# Fitting a minibinder to the arginines of a YlxR domain

The surface covered by this binder is rich in arginine, with positively charged side chains projecting from strands, loops and a helical stretch. It belongs to a YlxR domain-containing protein from Microbacteriaceae. The 77-residue minibinder meets it mainly with helices 2 and 4.

Target sequence: MIAAGQHECQLVGRPRGECKMEPVRTCIGCRMRADRSSLLRVVARDSELVVDEMASLPGRGAWLHPTVACCEQALKRRAFGRALRVSSALDTQTLENRLNG

Starting binder: QSVEEQLDQLLDEGERLLREFPDPDELDNQLDNIFYQVEELVPPREYKRFKRRFKRRFKGRPRLREWFEFMEKLMNQ

Predicted complex (target, then binder):
Amino acid sequence: MIAAGQHECQLVGRPRGECKMEPVRTCIGCRMRADRSSLLRVVARDSELVVDEMASLPGRGAWLHPTVACCEQALKRRAFGRALRVSSALDTQTLENRLNG
Amino acid sequence: QSVEEQLDQLLDEGERLLREFPDPDELDNQLDNIFYQVEELVPPREYKRFKRRFKRRFKGRPRLREWFEFMEKLMNQ
Repeated sequence: MIAAGQHECQLVGRPRGECKMEPVRTCIGCRMRADRSSLLRVVARDSELVVDEMASLPGRGAWLHPTVACCEQALKRRAFGRALRVSSALDTQTLENRLNG
Repeated sequence: QSVEEQLDQLLDEGERLLREFPDPDELDNQLDNIFYQVEELVPPREYKRFKRRFKRRFKGRPRLREWFEFMEKLMNQ
């Protein structure tokens, strides 16, 4: 009963955002907030940008819309290294291939 | 709509992030987005001023200190 009242309050009369129940992430390409389920997670491994399809790999990750446009924006800004705390060059070929098909 | 109002909103967003979002993936990403937006709004002198305001306002936050140290390391490469 206690938890139900809090959740119902969020849905009705929505006074604040602090009752959010769904994880939200910011796309590092377009900088728009989106549901975690709509974004692709990537992690760094051995100076390579690895696509984390199940969002289950350990460590620091970055999130982006699975589109060429958002990937290109992130590459242009060098956002992957900043988000993943990697100071060396990252090999992005796998991500680019994944998005281009 | 004014630049000053946009900078104030970005500072308030930083405060909210540091109080409400312990998720390390999202915190670093949103800090980067805040400072990227400031870089687009103002020339370098005012960017440095905003960075000082941000650091002063959130003094004593180890996560923020670590983030700035890493960003400065990147800029020196």

All structures and effects described here come from computation, not from experiment. Each step is compared with the working design, the best one so far. Mutations are always in the binder, and the partners they touch are in the target.

## Helix 2 and its neighbours

Step 1 is D25E+N29E+Q37D+E66S. On helix 2, D25 pairs with target R41 and touches G61 and W63, N29 contacts the T26 backbone and I28, and Q37 has no steady partner. On helix 4, E66 grazes R85. The variant ranks far better and becomes the working design. In a shifted pose, E25 and E29 both form salt bridges with R25, D37 forms one with R31, and S66 has no lasting contact. Placing more acids against arginines probably helps, although no single mutation can be credited.

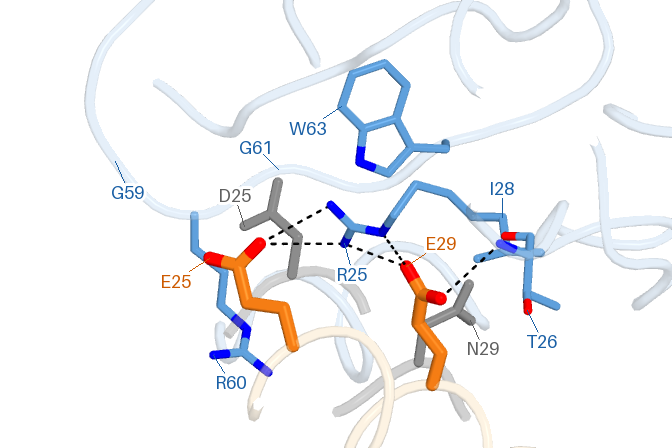
N29E and D25E near target R25, T26 and W63, with old side chains gray, new ones orange and target residues blue. These views use one predicted model apiece and draw its polar contacts as dashes; only those that persist from model to model count as bonds in the text.

Step 2, E26M+D37Y, replaces a glutamate that brushes target V24, R25 and R33, and the aspartate paired with R31. Predicted affinity is lower. Both new residues make only glancing contact, and removing two negative charges beside a positive surface is the likely cost.

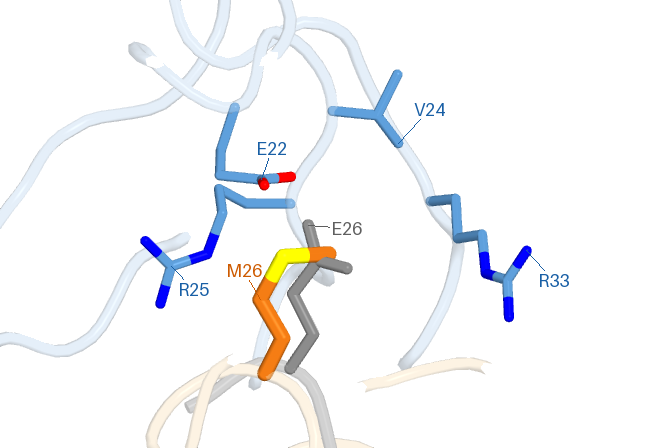
E26M beside target V24, R25 and R33.

In step 3, D32Q+Y36W+E39W+L74E, D32 starts out paired with target R85 and E39 with R82. Y36 lies against R31, R77, A79 and R82, while L74, on helix 4, skims R82. The variant underperforms badly in silico, with no reliable pose. Lost salt bridges and two bulky indoles could each contribute.

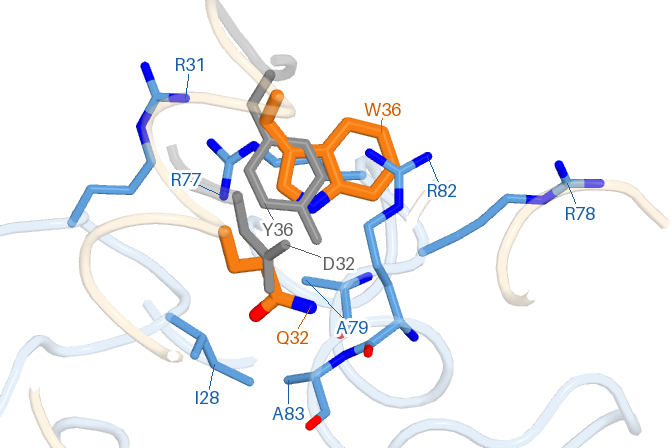
Y36W and D32Q near target R31, R77 and R82, with the variant laid onto the earlier pose.

Step 4, E29W+D32Q+Y36W+L74D, changes three of the same positions along with E29, which holds target R25 and T26. It ranks far worse, and its placement is uncertain. Tryptophan cannot replace the charge of E29, but the other mutations may matter too.

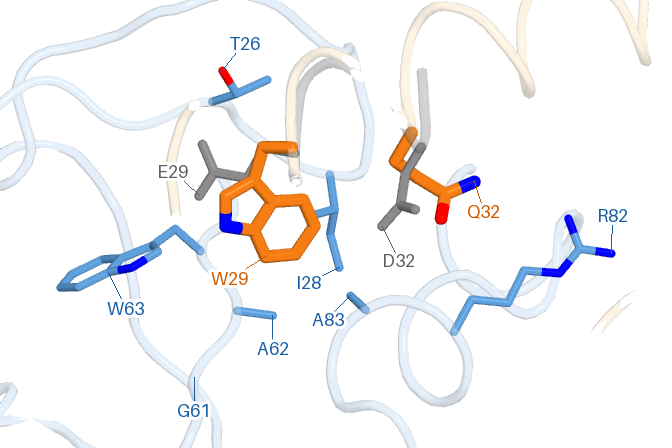
E29W and D32Q near target T26, W63 and R82.

Step 5, E26K+L74I, alters two light contacts, E26 near target R25 and R33, and L74 near R82. Predicted affinity is much lower, and no convincing complex emerges. Lysine may be repelled by the arginines, and β-branched isoleucine suits a helix less well than leucine.

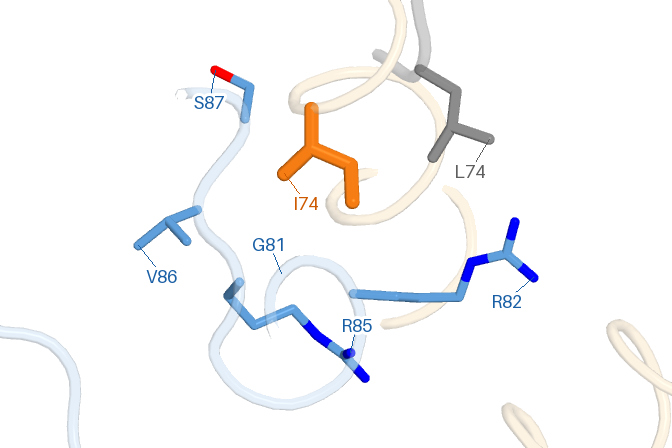
L74I near target R82, R85 and S87, superimposed on the earlier pose.

Step 6, E26Q+Y36I, neutralizes the same glutamate and replaces the ring resting among target R31, R77, A79 and R82. The variant ranks far worse and cannot be placed with confidence. A flat ring can lie along arginine side chains in a way that isoleucine presumably cannot.

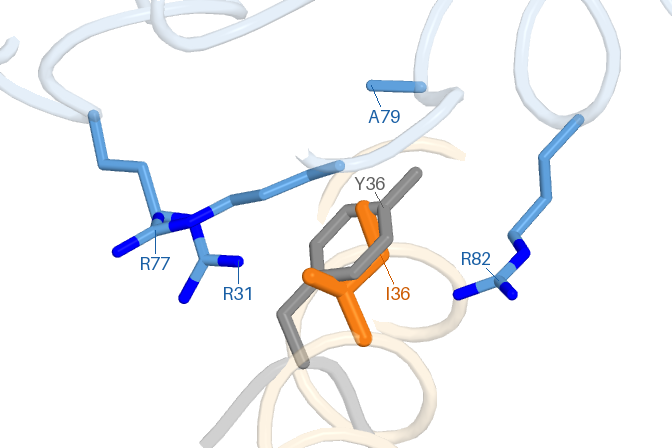
Y36I among target R31, R77, A79 and R82.

Step 7 is E26Q+E29R+E40I+L74E. Besides the lightly engaged E26 and L74, it replaces E29 and E40, the partners of target R25 and R31. It underperforms heavily in silico, leaving no trustworthy pose. Helix 2 loses three acids and gains an arginine, which probably spoils the charge match.

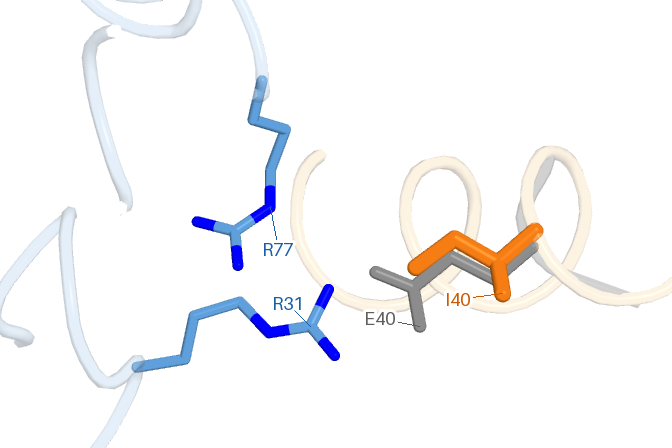
E40I beside target R31 and R77, overlaid on the earlier pose.

Step 8, D37E+E40D, swaps the lengths of the two acids paired with target R31. This ranks worse. Both salt bridges survive, so the contacts do not explain the decline.

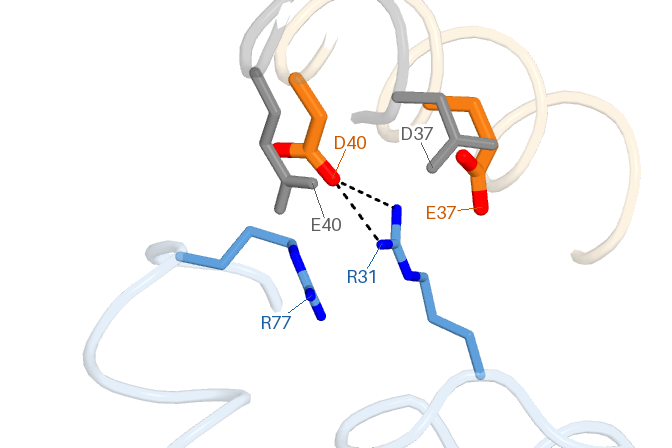
E40D and D37E beside target R31 and R77.

Step 9, E29D+D37E, shortens the acid that holds target R25 and T26 and lengthens one paired with R31. Predicted affinity is far lower. D29 now only brushes T26, and E37 only brushes R31. Since the charge is unchanged, reach and geometry appear to matter as well.

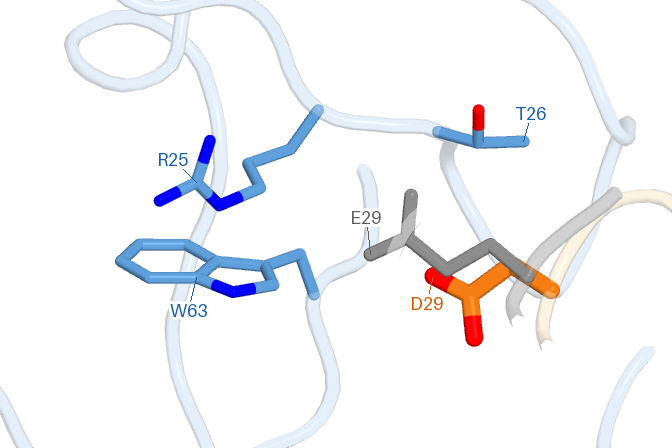
E29D near target R25, T26 and W63.

## Around target R82 and A83

Step 10 is D32L+Y36F. D32 leans on target R82 and pairs with R85, while Y36 lies among R31, R77, A79 and R82. The variant outperforms the working design in silico and replaces it. L32 rests on A83, F36 keeps all four of the tyrosine's partners, and binder N33 gains hydrogen bonds to R31. A nonpolar pair may suit the two target alanines well enough to outweigh the lost salt bridge.

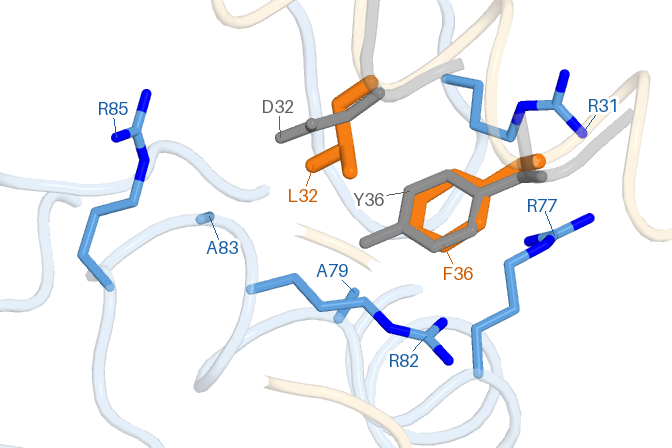
Y36F and D32L near target R77, A79, R82 and A83.

Step 11 is D28Y+E29N+L74E+M75L. D28 bridges target R60 and R85, E29 holds R25 and T26, L74 touches R85 and S87, and M75 lies on R82. The result ranks far worse. Y28 contacts A83, R85 and the R82 backbone, and E74 pairs with R82, but N29 and L75 do little. The new contacts seem a poor exchange for the salt bridges of D28 and E29 and that of binder E40 to R31, which also disappears.

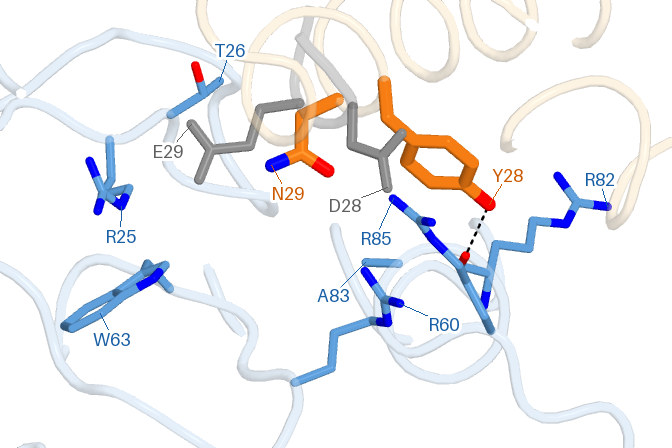
D28Y and E29N near target R25, R60 and R85.

Step 12, F36A+F70W, shrinks the ring beside target R77, A79 and R82 and enlarges the one on R85. Predicted affinity is much lower, with no dependable pose. Alanine would leave a gap at position 36, and tryptophan may crowd position 70.

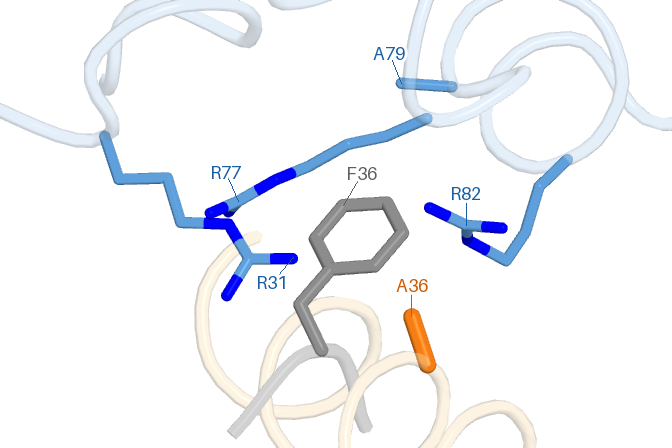
F36A among target R31, R77, A79 and R82.

Step 13, E29N+L32W, changes the partner of target R25 and T26 and the leucine on A83. The variant underperforms by a wide margin in silico, and its docking is uncertain. Asparagine lacks glutamate's charge and reach, while tryptophan may be too large beside A83.

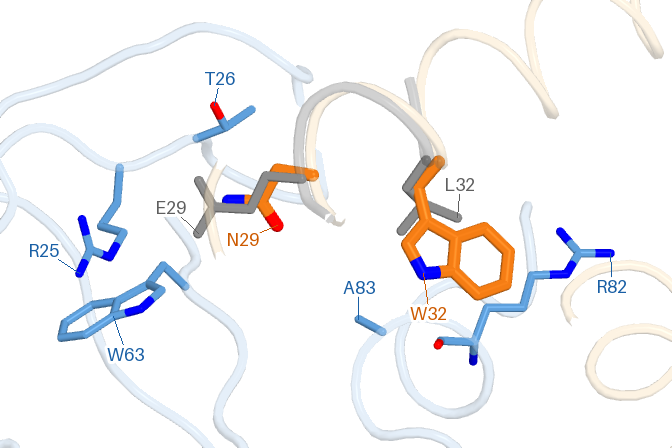
E29N and L32W near target R25, T26 and A83, placed on the earlier pose.

## The contacts with target R85

Step 14, D23Q+D28Y, replaces a loop aspartate that grazes target R25 and the helix 2 aspartate bridging R60 and R85. It ranks far worse and yields no reliable complex. As in step 11, losing the double salt bridge of D28 is a plausible cause.

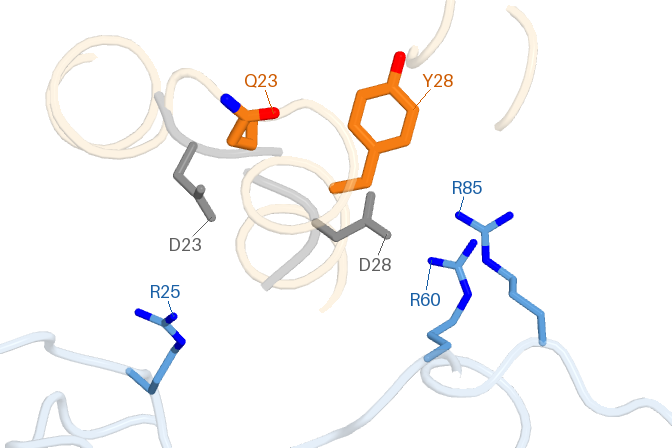
D28Y and D23Q near target R25, R60 and R85.

In step 15, E29W+F70D, the outgoing residues hold target R25 and T26 (E29) and lie on R85 (F70). Predicted affinity is far lower. W29 sits against T26 and I28, and D70 pairs with R85, but the salt bridges from position 29 to R25 and from binder E40 to R31 vanish. One new ion pair apparently cannot offset the disturbance along helix 2.

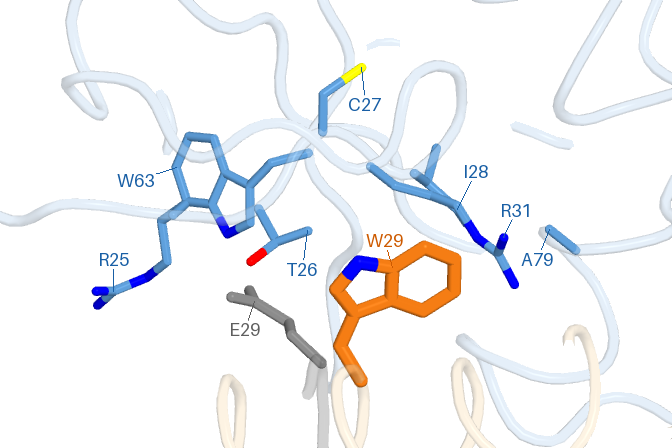
E29W near target R25, T26 and I28.

Step 16, W67F+F70L, trims two helix 4 residues: W67 skims target R85 and F70 rests on it. The variant ranks better and becomes the working design. F67 and L70 touch R85 much as their predecessors do, so the contacts leave the gain unexplained. Smaller nonpolar side chains may simply settle more easily here.

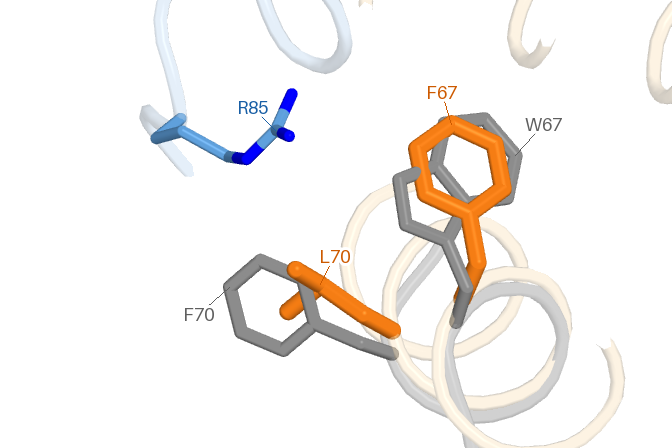
F70L and W67F beside target R85.

Step 17, D28E+L70F, lengthens the acid between target R60 and R85 and restores the ring in place of the leucine on R85. It underperforms greatly in silico, without a credible pose. Earlier working designs accommodate F70, so suspicion falls mainly on the extra methylene of E28.

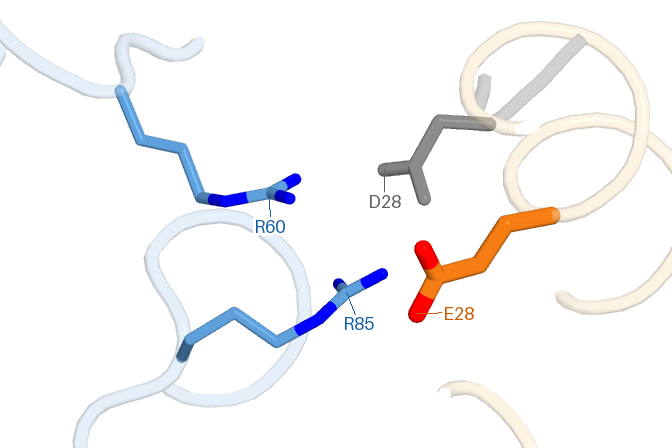
D28E near target R60 and R85, overlaid on the earlier pose.

## Along helix 2

Step 18 is E25L+Q30D+N33Q+F36W. E25 pairs with target R25, Q30 hydrogen-bonds to T26, N33 makes several hydrogen bonds to R31, and F36 lies on R77, A79 and R82. The variant ranks far worse and has no reliable placement. With four contacts altered together, the cause cannot be singled out.

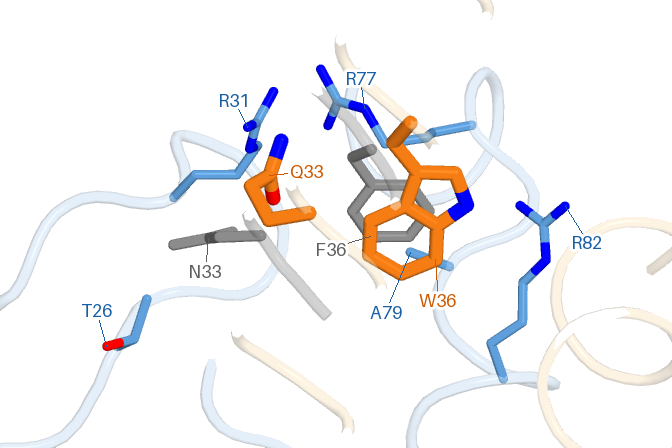
F36W and N33Q near target R31, R77 and R82, superimposed on the earlier pose.

Step 19, P24E+D28E, replaces a proline that has no steady target contact and the aspartate bridging target R60 and R85. Predicted affinity is much lower, and the pose is again uncertain. The result fits a need for the shorter acid at position 28, although losing proline could also unsettle the start of helix 2.

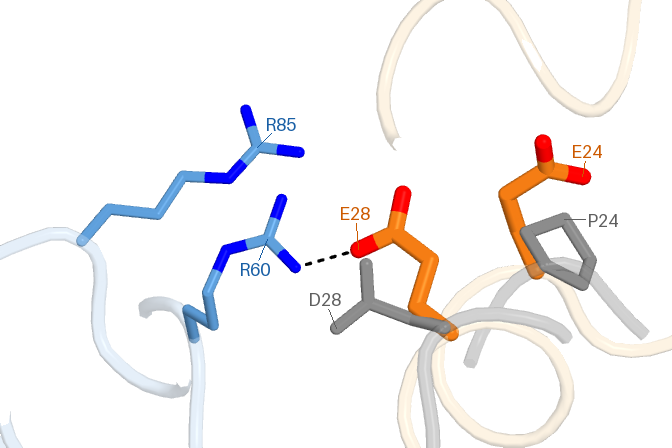
D28E and P24E near target R60 and R85.

## What the target asks of a binder

The best design is that of step 16, carrying D25E+N29E+D32L+Y36F+Q37D+E66S+W67F+F70L. It ranks far better than the start and has a confidently predicted interface.

Final binder: QSVEEQLDQLLDEGERLLREFPDPEELDEQLLNIFFDVEELVPPREYKRFKRRFKRRFKGRPRLRSFFELMEKLMNQ

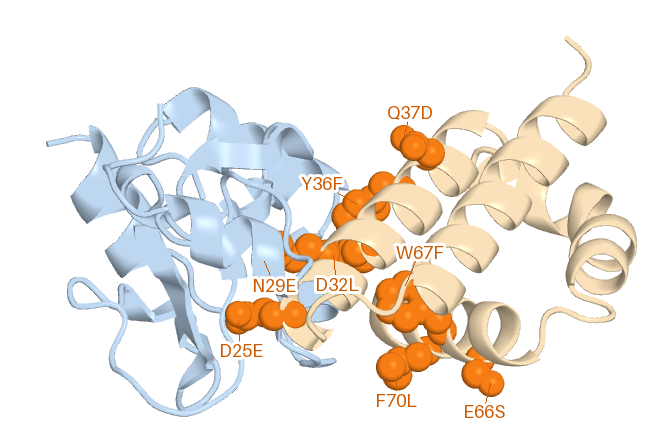
The final complex, with the target pale blue, the binder pale orange and side chains that differ from the start as orange spheres.

The predictions favor an acidic helix 2 with side chains of the proper length. Binder E25 and E26 pair with target R25, while E29 lies against R25 and T26. D28 bridges R60 and R85, D37 and E40 meet R31, E40 also reaches R77, and E39 pairs with R82. The neutral amides Q30 and N33 add hydrogen bonds to T26 and R31.

Amid these charges, the models prefer nonpolar residues of moderate size: binder L32 on target A83, F36 against R77, A79 and R82, and L70, M71, L74 and M75 on helix 4 covering R82 and R85.

The predictions argue against positive charge at binder positions 26 and 29, any tested replacement of D28 or E29, loss of the ring at 36, tryptophan at 32, 36 or 70, and acids at 70 or 74. Because every step combines mutations, these preferences are inferred from patterns and are not isolated effects.